# Design review: a nanobody against Methylacidiphilum acylphosphatase

The starting design is a 122-residue nanobody (VHH) that sits across a helix and a neighbouring strand of acylphosphatase from Methylacidiphilum. All structures here are computed models, and the binding outcomes are predicted from them rather than measured.

Target sequence: MKKRLKTSFYGHVQGVGFRATAWSIAQRYNVGGVVRNLKDGRVELIVEGEEQAIKDFIRELTHSHLKSCITHVEWLWEKPEDKYIHFSIVR

Starting nanobody: EVQLLESGGGLVQPGGSLRLSCAASGFSLDDYFMSWVRQAPGKGPEWVSGIDPLIDRTYYADSVKGRFTISRDNSKNTLYLQMNSLRAEDTAVYYCAKNRRGRTGSLDFDYRGQGTLVTVSS

The predicted pose of the binder on its target:
């Protein structure tokens, strides 16, 4: 039913509008979550929702203009916590 | 139950080509990061290539980049490795593996097949 995906994006992913793009795309899907910059240069994204909505959101995000900024992604499906009703940028 | 069955190995001359297959059952290739891993005689395992179905990306170790191509056919639930321009150092048992998480270069697998032998020799 509801799922949770934790992702880390590697590459030149900070300072390129990543978080704003993720927020904008998320408005078109029924997902909640957070996106933040990590001190080591990664972007962390945690998203909750129906599994197919999460997959579609991630596919659109990674095939956006950000595609060339991302060198690779680490991800793990986690037990849902229903923490996020909305998608937010965290600083 | 999860099963991975590799095939397509054999003896080939340097510069030749082989296509490996990995028939998966018990899970969908569309849901998991999958890898090809090889182990040469007397050596530890080496990650060769991976495919991430979540973001539709393929990844390669530097040693095989430009020569090997990973792909999949979801209708047959089968993973492939096309190996071109083979060299003697590519000689190894090749394993298909289901990764525990979506992560390139990882040898942290839930399941691995029994392997198929590739021998590159003149």
């Amino acid at each position: 039913m509801k799922k949770r995906l934790k992702t880390s994006f590697y590459g030149h992913v900070q300072g390129v509008g990543f978080r704003a793009t993720a927020w904008s795309i998320a408005q078109r899907y029924n997902v909640g979550g957070v996106v933040r910059n990590l001190k080591d240069g990664r972007v962390e994204l945690i998203v909750e929702g129906e599994e197919q909505a999460i997959k579609d959101f991630i596919r659109e995000l990674t095939h956006s203009h950000l595609k060339s900024c991302i060198t690779h992604v680490e991800w793990l499906w986690e037990k849902p916590e229903d923490k996020y009703i909305h998608f937010s940028i965290v600083r | 139950e999860v099963q991975l069955l590799e095939s397509g190995g054999g003896l080939v001359q340097p510069g030749g080509s082989l296509r490996l297959s990995c028939a998966a059952s018990g899970f969908s290739l569309d849901d998991y990061f999958m890898s090809w891993v090889r182990q040469a005689p007397g050596k530890g395992p080496e990650w060769v290539s991976g495919i991430d179905p979540l973001i539709d990306r393929t990844y390669y170790a530097d040693s095989v980049k430009g020569r090997f191509t990973i792909s999949r056919d979801n209708s047959k639930n089968t993973l492939y490795l096309q190996m071109n321009s083979l060299r003697a150092e590519d000689t190894a048992v090749y394993y298909c593996a289901k990764n525990r998480r979506g992560r390139t270069g990882s040898l942290d697998f839930d399941y691995r097949g029994q392997g198929t032998l590739v021998t590159v020799s003149s």

Numbering runs sequentially along each chain and follows no antibody scheme. In the binder's CDR1, D30 and D31 form salt bridges with target R59 and K55, respectively. CDR2 spans helix and strand, while CDR3 lies along target E74 to L76. This design is the first lead, and each round mutates the current lead.

## CDR2 and CDR3 around target W75

Round 1 pairs L54V with R101H. Binder L54 rests against target L5, K55, I58 and W75, and binder R101 against target L76. With both mutations, binding is expected to decrease relative to the current lead. The variant has no reliable pose. Valine may be too short to fill leucine's place, though the histidine could also be responsible.

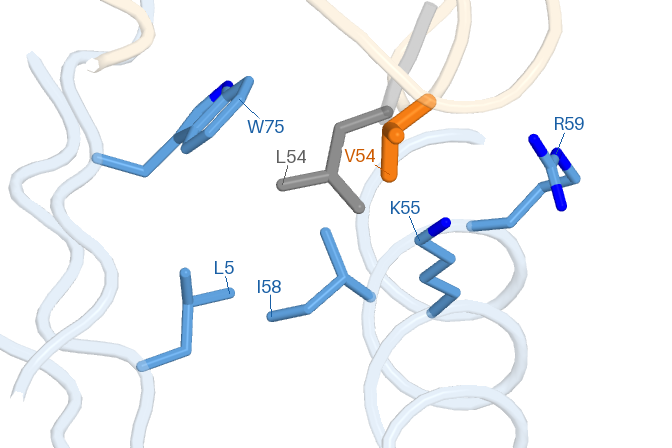
L54V beside target L5, K55, I58 and W75, with the old side chain gray, the new one orange and target residues blue. In every panel, a dashed line is a polar contact in that particular model; the text follows the consensus of the predictions, so the two can differ.

Round 2 combines L54E, at the same patch, with R57Q. Binder R57 hydrogen-bonds to the backbone of target K67 and I70 and leans on I70. This variant is predicted to be a far weaker binder than the current lead. Its placement is uncertain, but burying a carboxylate among mostly nonpolar side chains is a plausible cost.

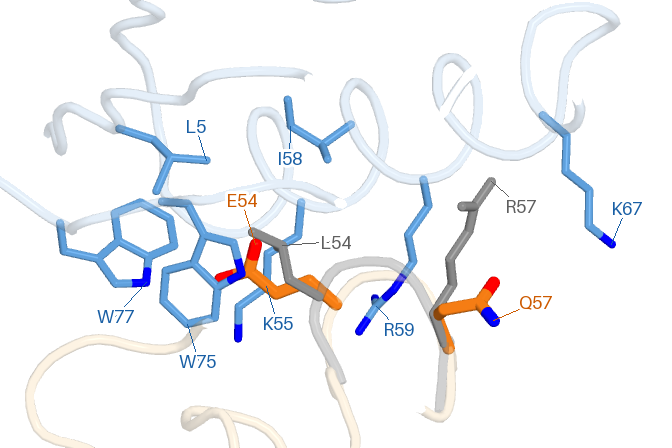
L54E and R57Q laid onto the earlier design's pose, near target L5, I58, K67 and W75.

Round 3 makes D56Y and G102Y. Binder D56 forms a salt bridge with target R59, and binder G102 shares a backbone hydrogen bond with target W75. Following these mutations, the target is predicted to be bound about as well as by the current lead, which stays. Binder Y56 lies against target R59 and hydrogen-bonds to it, while binder Y102 only grazes the strand. Binder P53 gains contact with target W75, and binder D31 loses its salt bridge, so gains and losses may cancel.

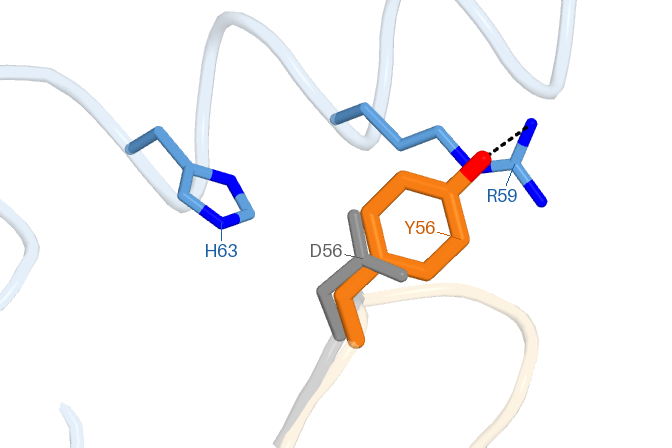
D56Y beside target R59 and H63.

## CDR2 between helix and strand

Round 4 makes Y59L, replacing a binder tyrosine that lies against target H72. Binding is expected to fall relative to the current lead. No dependable pose emerges, but leucine may lack the shape and reach that suit tyrosine to this strand.

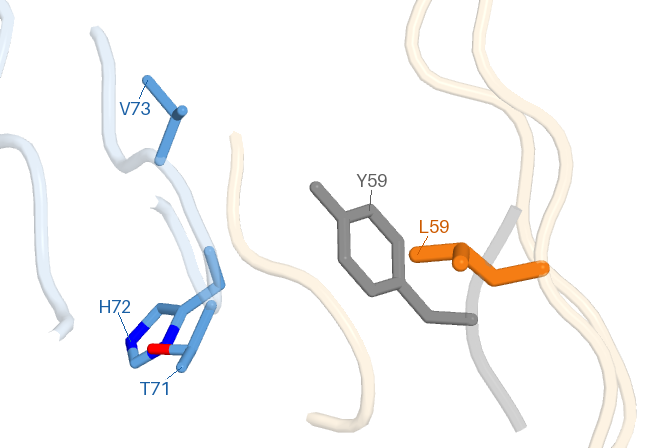
Y59L beside target T71, H72 and V73.

Round 5 makes I55T, where binder I55 touches target T62 and V73. The variant is predicted to be the stronger binder and becomes the current lead. Threonine keeps both contacts, binder D56 now meets target H63, and binder L54 loses contact with target I58. A small, partly polar side chain may suit the surroundings of target T62, although the contacts do not clearly explain the gain.

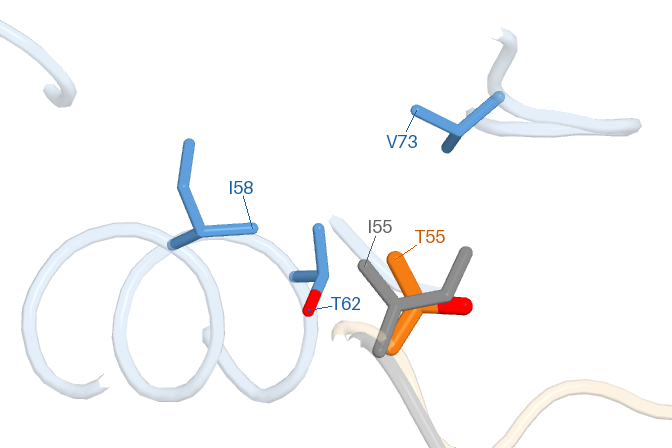
I55T beside target I58, T62 and V73.

Round 6 joins D30Q to R57D. Binder D30 has no stable contact in this lead, while binder R57 still bonds to the backbone of target K67 and I70. After these mutations, the target is predicted to be bound far worse than by the current lead. The pose is unresolved. Aspartate cannot donate hydrogen bonds to backbone carbonyls as arginine does, which may account for part of the loss.

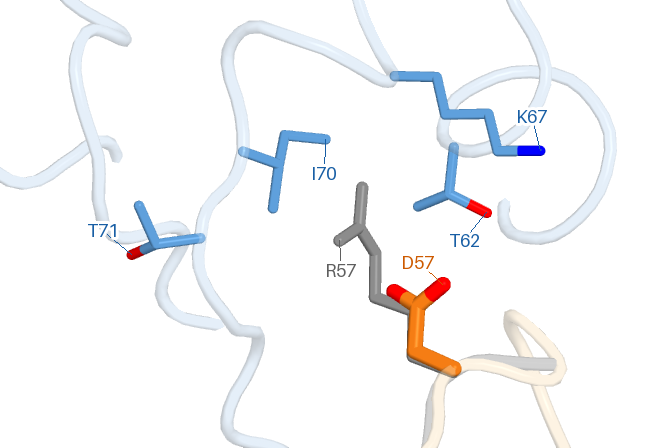
R57D laid onto the earlier design's pose, near target T62, K67, I70 and T71.

## The target strand from H72 to W77

Round 7 makes D52F. Binder D52 sits against target W75 and hydrogen-bonds to it. Binding is expected to drop sharply relative to the current lead. The model cannot place the variant with confidence, but phenylalanine has no side-chain group to make that bond and probably crowds the site.

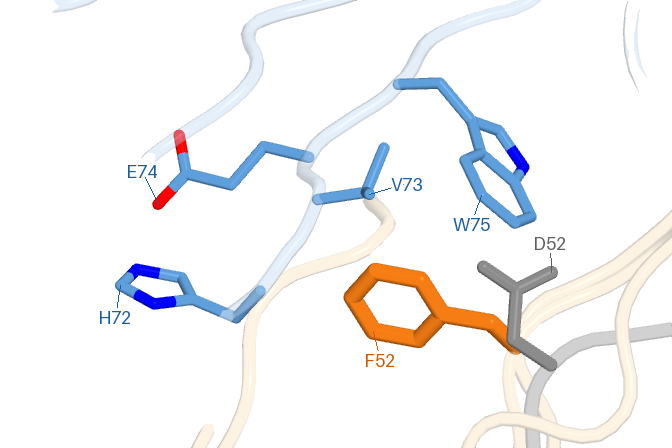
D52F beside target H72, V73, E74 and W75.

Round 8 makes Y59L again, now alongside T55. Here binder Y59 both touches target H72 and hydrogen-bonds to the backbone of target V73. The variant is computed to be a much weaker binder than the current lead. Leucine finds no lasting contact, and binder R57 loses its bond to target K67 and its packing against I70. The tyrosine thus appears to steady this part of CDR2.

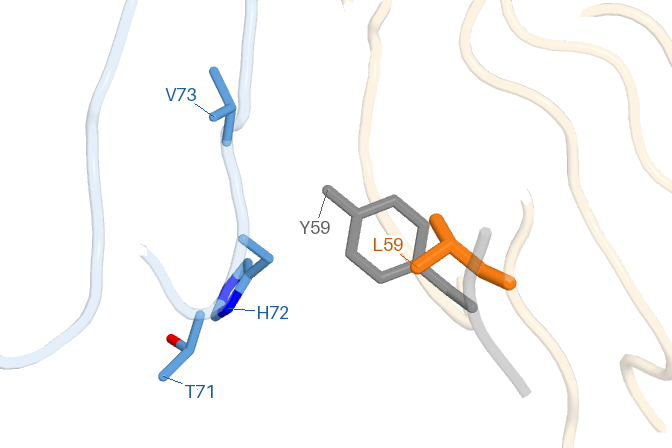
Y59L with target T71, H72 and V73.

Round 9 combines R100L and G102L. Binder R100 only brushes target W75 and W77, whereas binder G102 pairs with the backbone of target W75. With two leucines here, the target is predicted to be bound far less well than by the current lead. No trustworthy pose shows why, and either mutation might disturb the shape of CDR3.

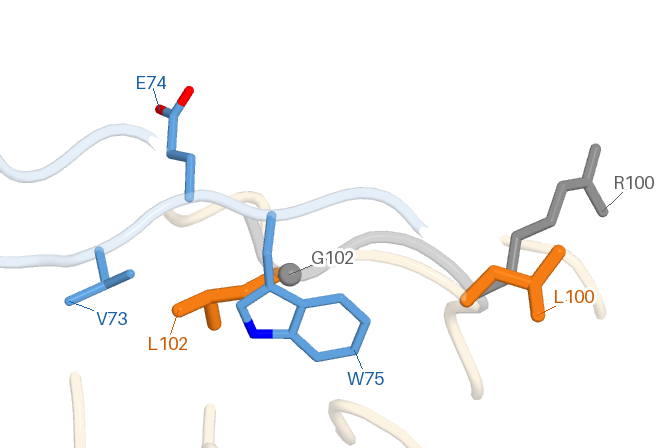
G102L and R100L laid onto the earlier design's pose, near target V73, E74 and W75.

## The patch around target I70 and the interface rim

Round 10 makes R57I alone, removing the arginine that bonds to the backbone of target K67 and I70. Binding is expected to decrease relative to the current lead. Isoleucine only skims target I70 and V73, so it seems too short to replace those bonds with useful packing.

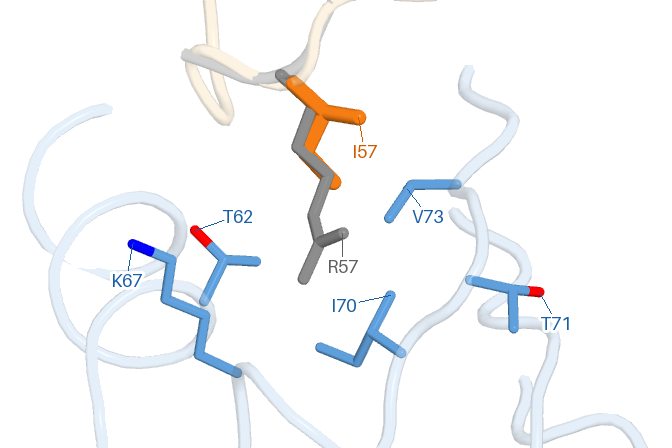
R57I beside target T62, K67, I70 and V73.

Round 11 replaces the same arginine through R57W and adds T104P, where binder T104 scarcely reaches target H72. The variant is predicted to be a far stronger binder and becomes the current lead. Binder W57 lies against target T62, K67 and I70, and binder P104 against target H72. Binder P53 meets target W75, and binder T55 gains a backbone hydrogen bond to target H63, while binder T55 and D56 lose their packing against target V73 and H63, respectively. Broad indole packing and a stiffer CDR3 may both contribute.

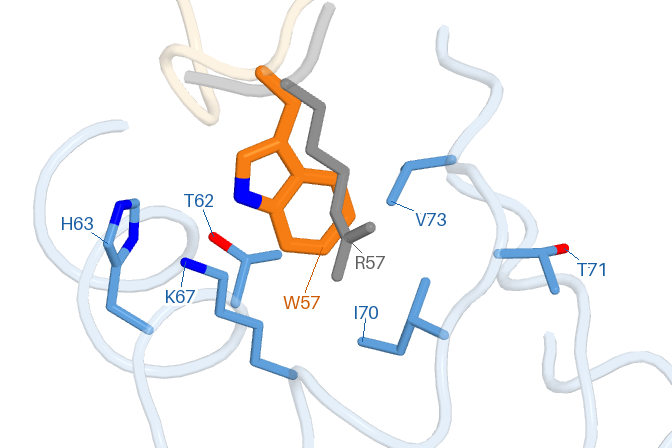
R57W beside target T62, H63, K67, I70 and V73.

Round 12 makes D30S and N99H. Binder D30 lightly touches target K55, and binder N99 has no consistent target contact. Following this pair, the target is predicted to be bound better, and the variant becomes the current lead. Neither new residue holds a contact, though binder W57 now also reaches target V73. Any effect is probably indirect and cannot be assigned to either mutation.

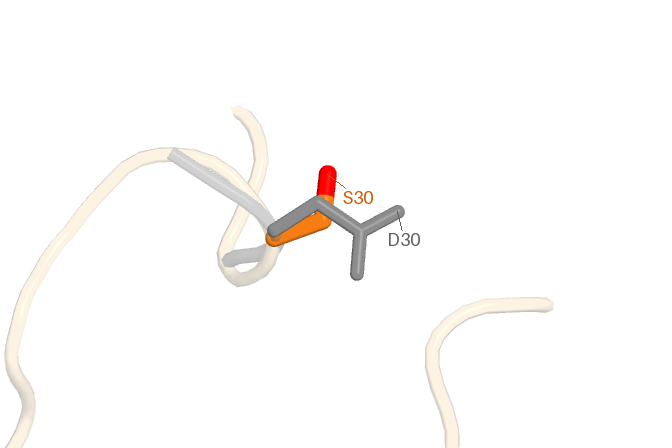
D30S, with no target residue close enough to be drawn.

Round 13 makes W57M, where the tryptophan covers target T62, K67, I70 and V73. Binding is expected to stay about level with the current lead, which is retained. Methionine keeps only the contact with target I70. Binder T55 and D56 regain their earlier packing, but T55 loses its bond to target H63, and binder R103 its salt bridge with target E74. A long, flexible nonpolar side chain may let its neighbours compensate.

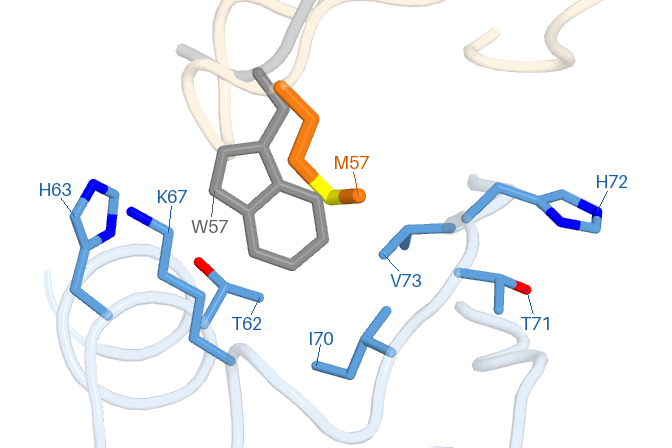
W57M beside target T62, K67, I70 and V73.

## The target helix at T62 and H63

Round 14 pairs T55S with R101W. Binder T55 touches target T62 and bonds through its backbone to target H63, while binder R101 rests on target L76. The variant is predicted to be a far weaker binder than the current lead. It has no convincing pose, so the lost methyl group and the bulky tryptophan both remain possible causes.

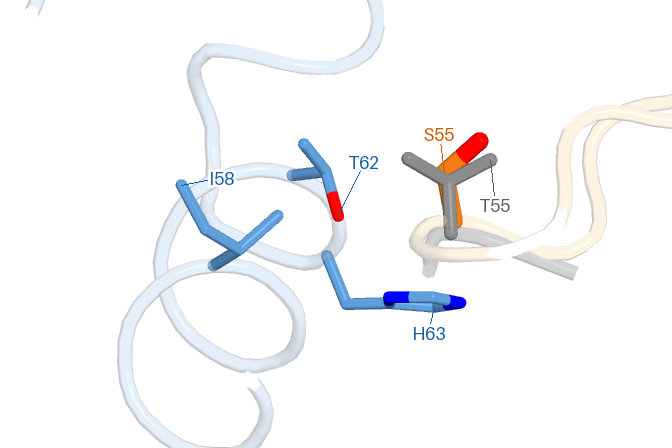
T55S beside target I58, T62 and H63.

Round 15 makes T55V alone, exchanging a hydroxyl for a methyl on the residue that contacts target T62 and H63. The target is then predicted to be bound worse than by the current lead. Valine still touches target T62, but the bond to H63 is gone. Binder L54 regains target I58, and binder P53 leaves target W75. Since threonine also outranks isoleucine, its polarity probably matters as well as its size.

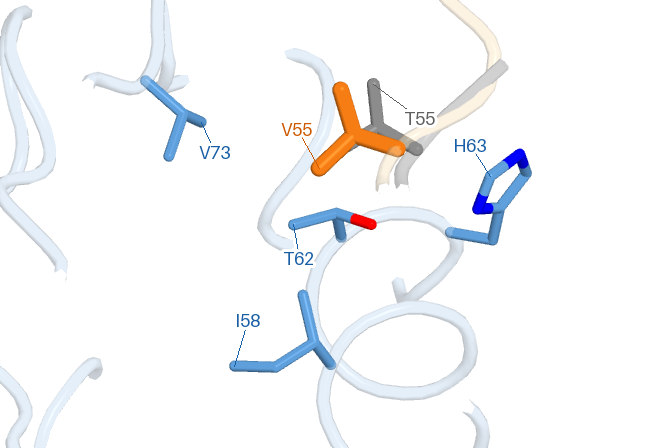
T55V beside target I58, T62, H63 and V73.

## The strand edge and the neighbouring CDR2 contacts

Round 16 makes R103P. Binder R103 lies along target E74 and forms a salt bridge with it. Binding is expected to fall steeply relative to the current lead. Proline hardly reaches target H72 and E74, binder G102 loses its backbone bond, and binder Y59 leaves target H72. Round 13 loses the salt bridge at no clear cost, so distortion of the loop is the likelier explanation.

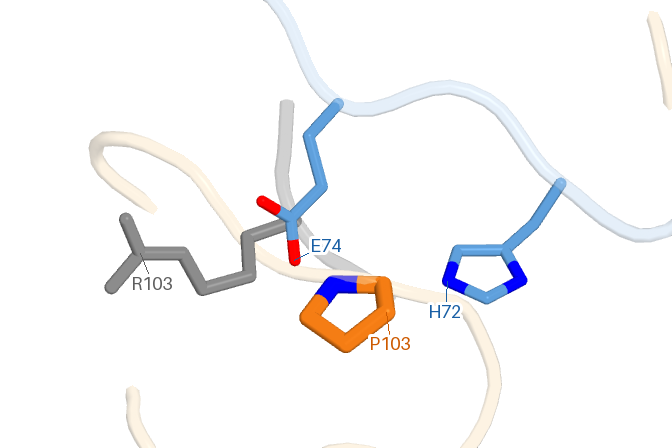
R103P beside target H72 and E74.

Round 17 combines D56G and Y59W. Binder D56 pairs with the charge of target R59, and binder Y59 touches target H72. The variant is modelled as a much weaker binder than the current lead. Glycine makes no stable contact, while the new tryptophan still meets target H72. Binder W57 loses target V73, and binder R100 gains target L76. Leaving target R59 without its side-chain partner may be costly, as may the larger ring.

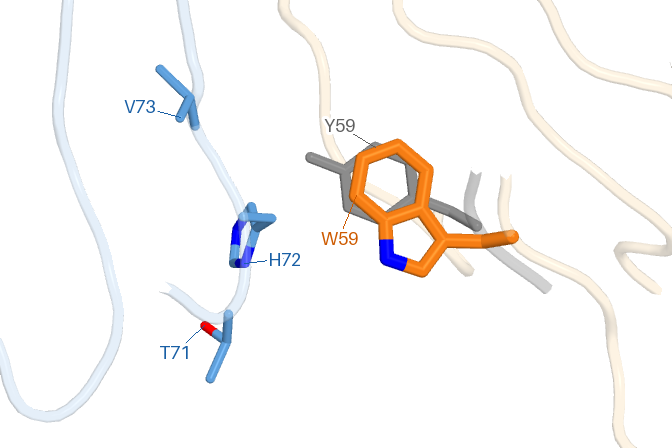
Y59W beside target T71, H72 and V73.

Round 18 makes W57R and G102T. Binder W57 covers target T62, K67, I70 and V73, and binder G102 bonds to the backbone of target W75. Following both mutations, the target is predicted to be bound far worse than by the current lead. Arginine recovers its original contacts, and threonine keeps the backbone bond while adding packing and a further hydrogen bond along the strand. Binder L54 and T55 also gain packing, but T55 loses its bond to target H63, and binder framework residue R72 approaches target R59. That repulsion and the lost indole may outweigh the additions.

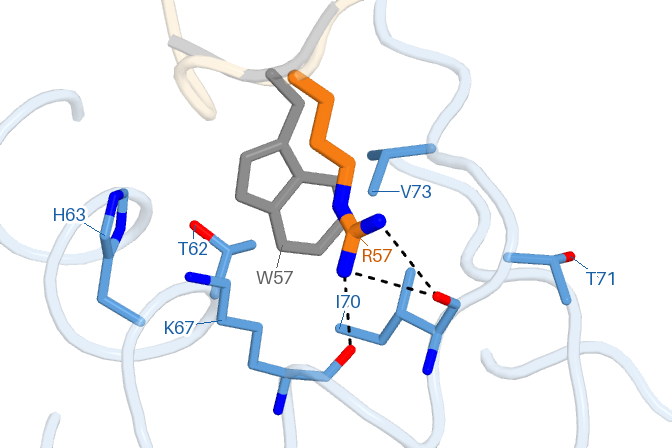
W57R beside target T62, H63, K67, I70 and V73.

## The whole interface

The best design overall comes from round 12 and carries D30S, I55T, R57W, N99H and T104P. It is predicted to bind far better than the starting design, and its interface is modelled with confidence.

Its sequence: EVQLLESGGGLVQPGGSLRLSCAASGFSLSDYFMSWVRQAPGKGPEWVSGIDPLTDWTYYADSVKGRFTISRDNSKNTLYLQMNSLRAEDTAVYYCAKHRRGRPGSLDFDYRGQGTLVTVSS

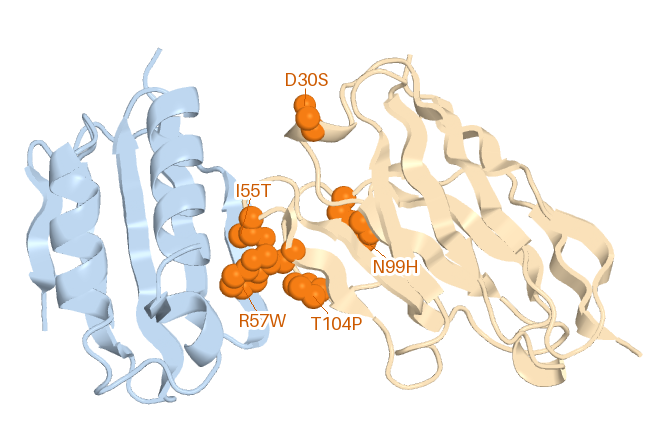
The whole final complex, with the target pale blue, the binder pale orange and side chains that differ from the start as orange spheres.

The predictions favor a binder whose CDR2 bridges helix and strand while CDR3 follows the strand edge. Around target W75, they favor a small hydrogen-bond acceptor, aspartate, at binder position 52, and nonpolar leucine at 54, although the evidence for leucine comes only from paired mutations. Along the helix, they favor threonine at binder position 55 and a partner for target R59 at 56, such as aspartate or possibly tyrosine. Binder position 57 suits a long nonpolar side chain, tryptophan or methionine, that reaches target I70, and binder position 59 suits tyrosine against target H72.

In CDR3, the favored arrangement sets binder R101, G102, R103 and P104 against target L76, W75, E74 and H72, respectively. Single mutations in the binder argue against phenylalanine at 52, purely nonpolar branched residues at 55, isoleucine at 57, leucine at 59 and proline at 103. Less directly, the predictions for paired mutations also advise against acidic residues at 54 or 57 and glycine at 56.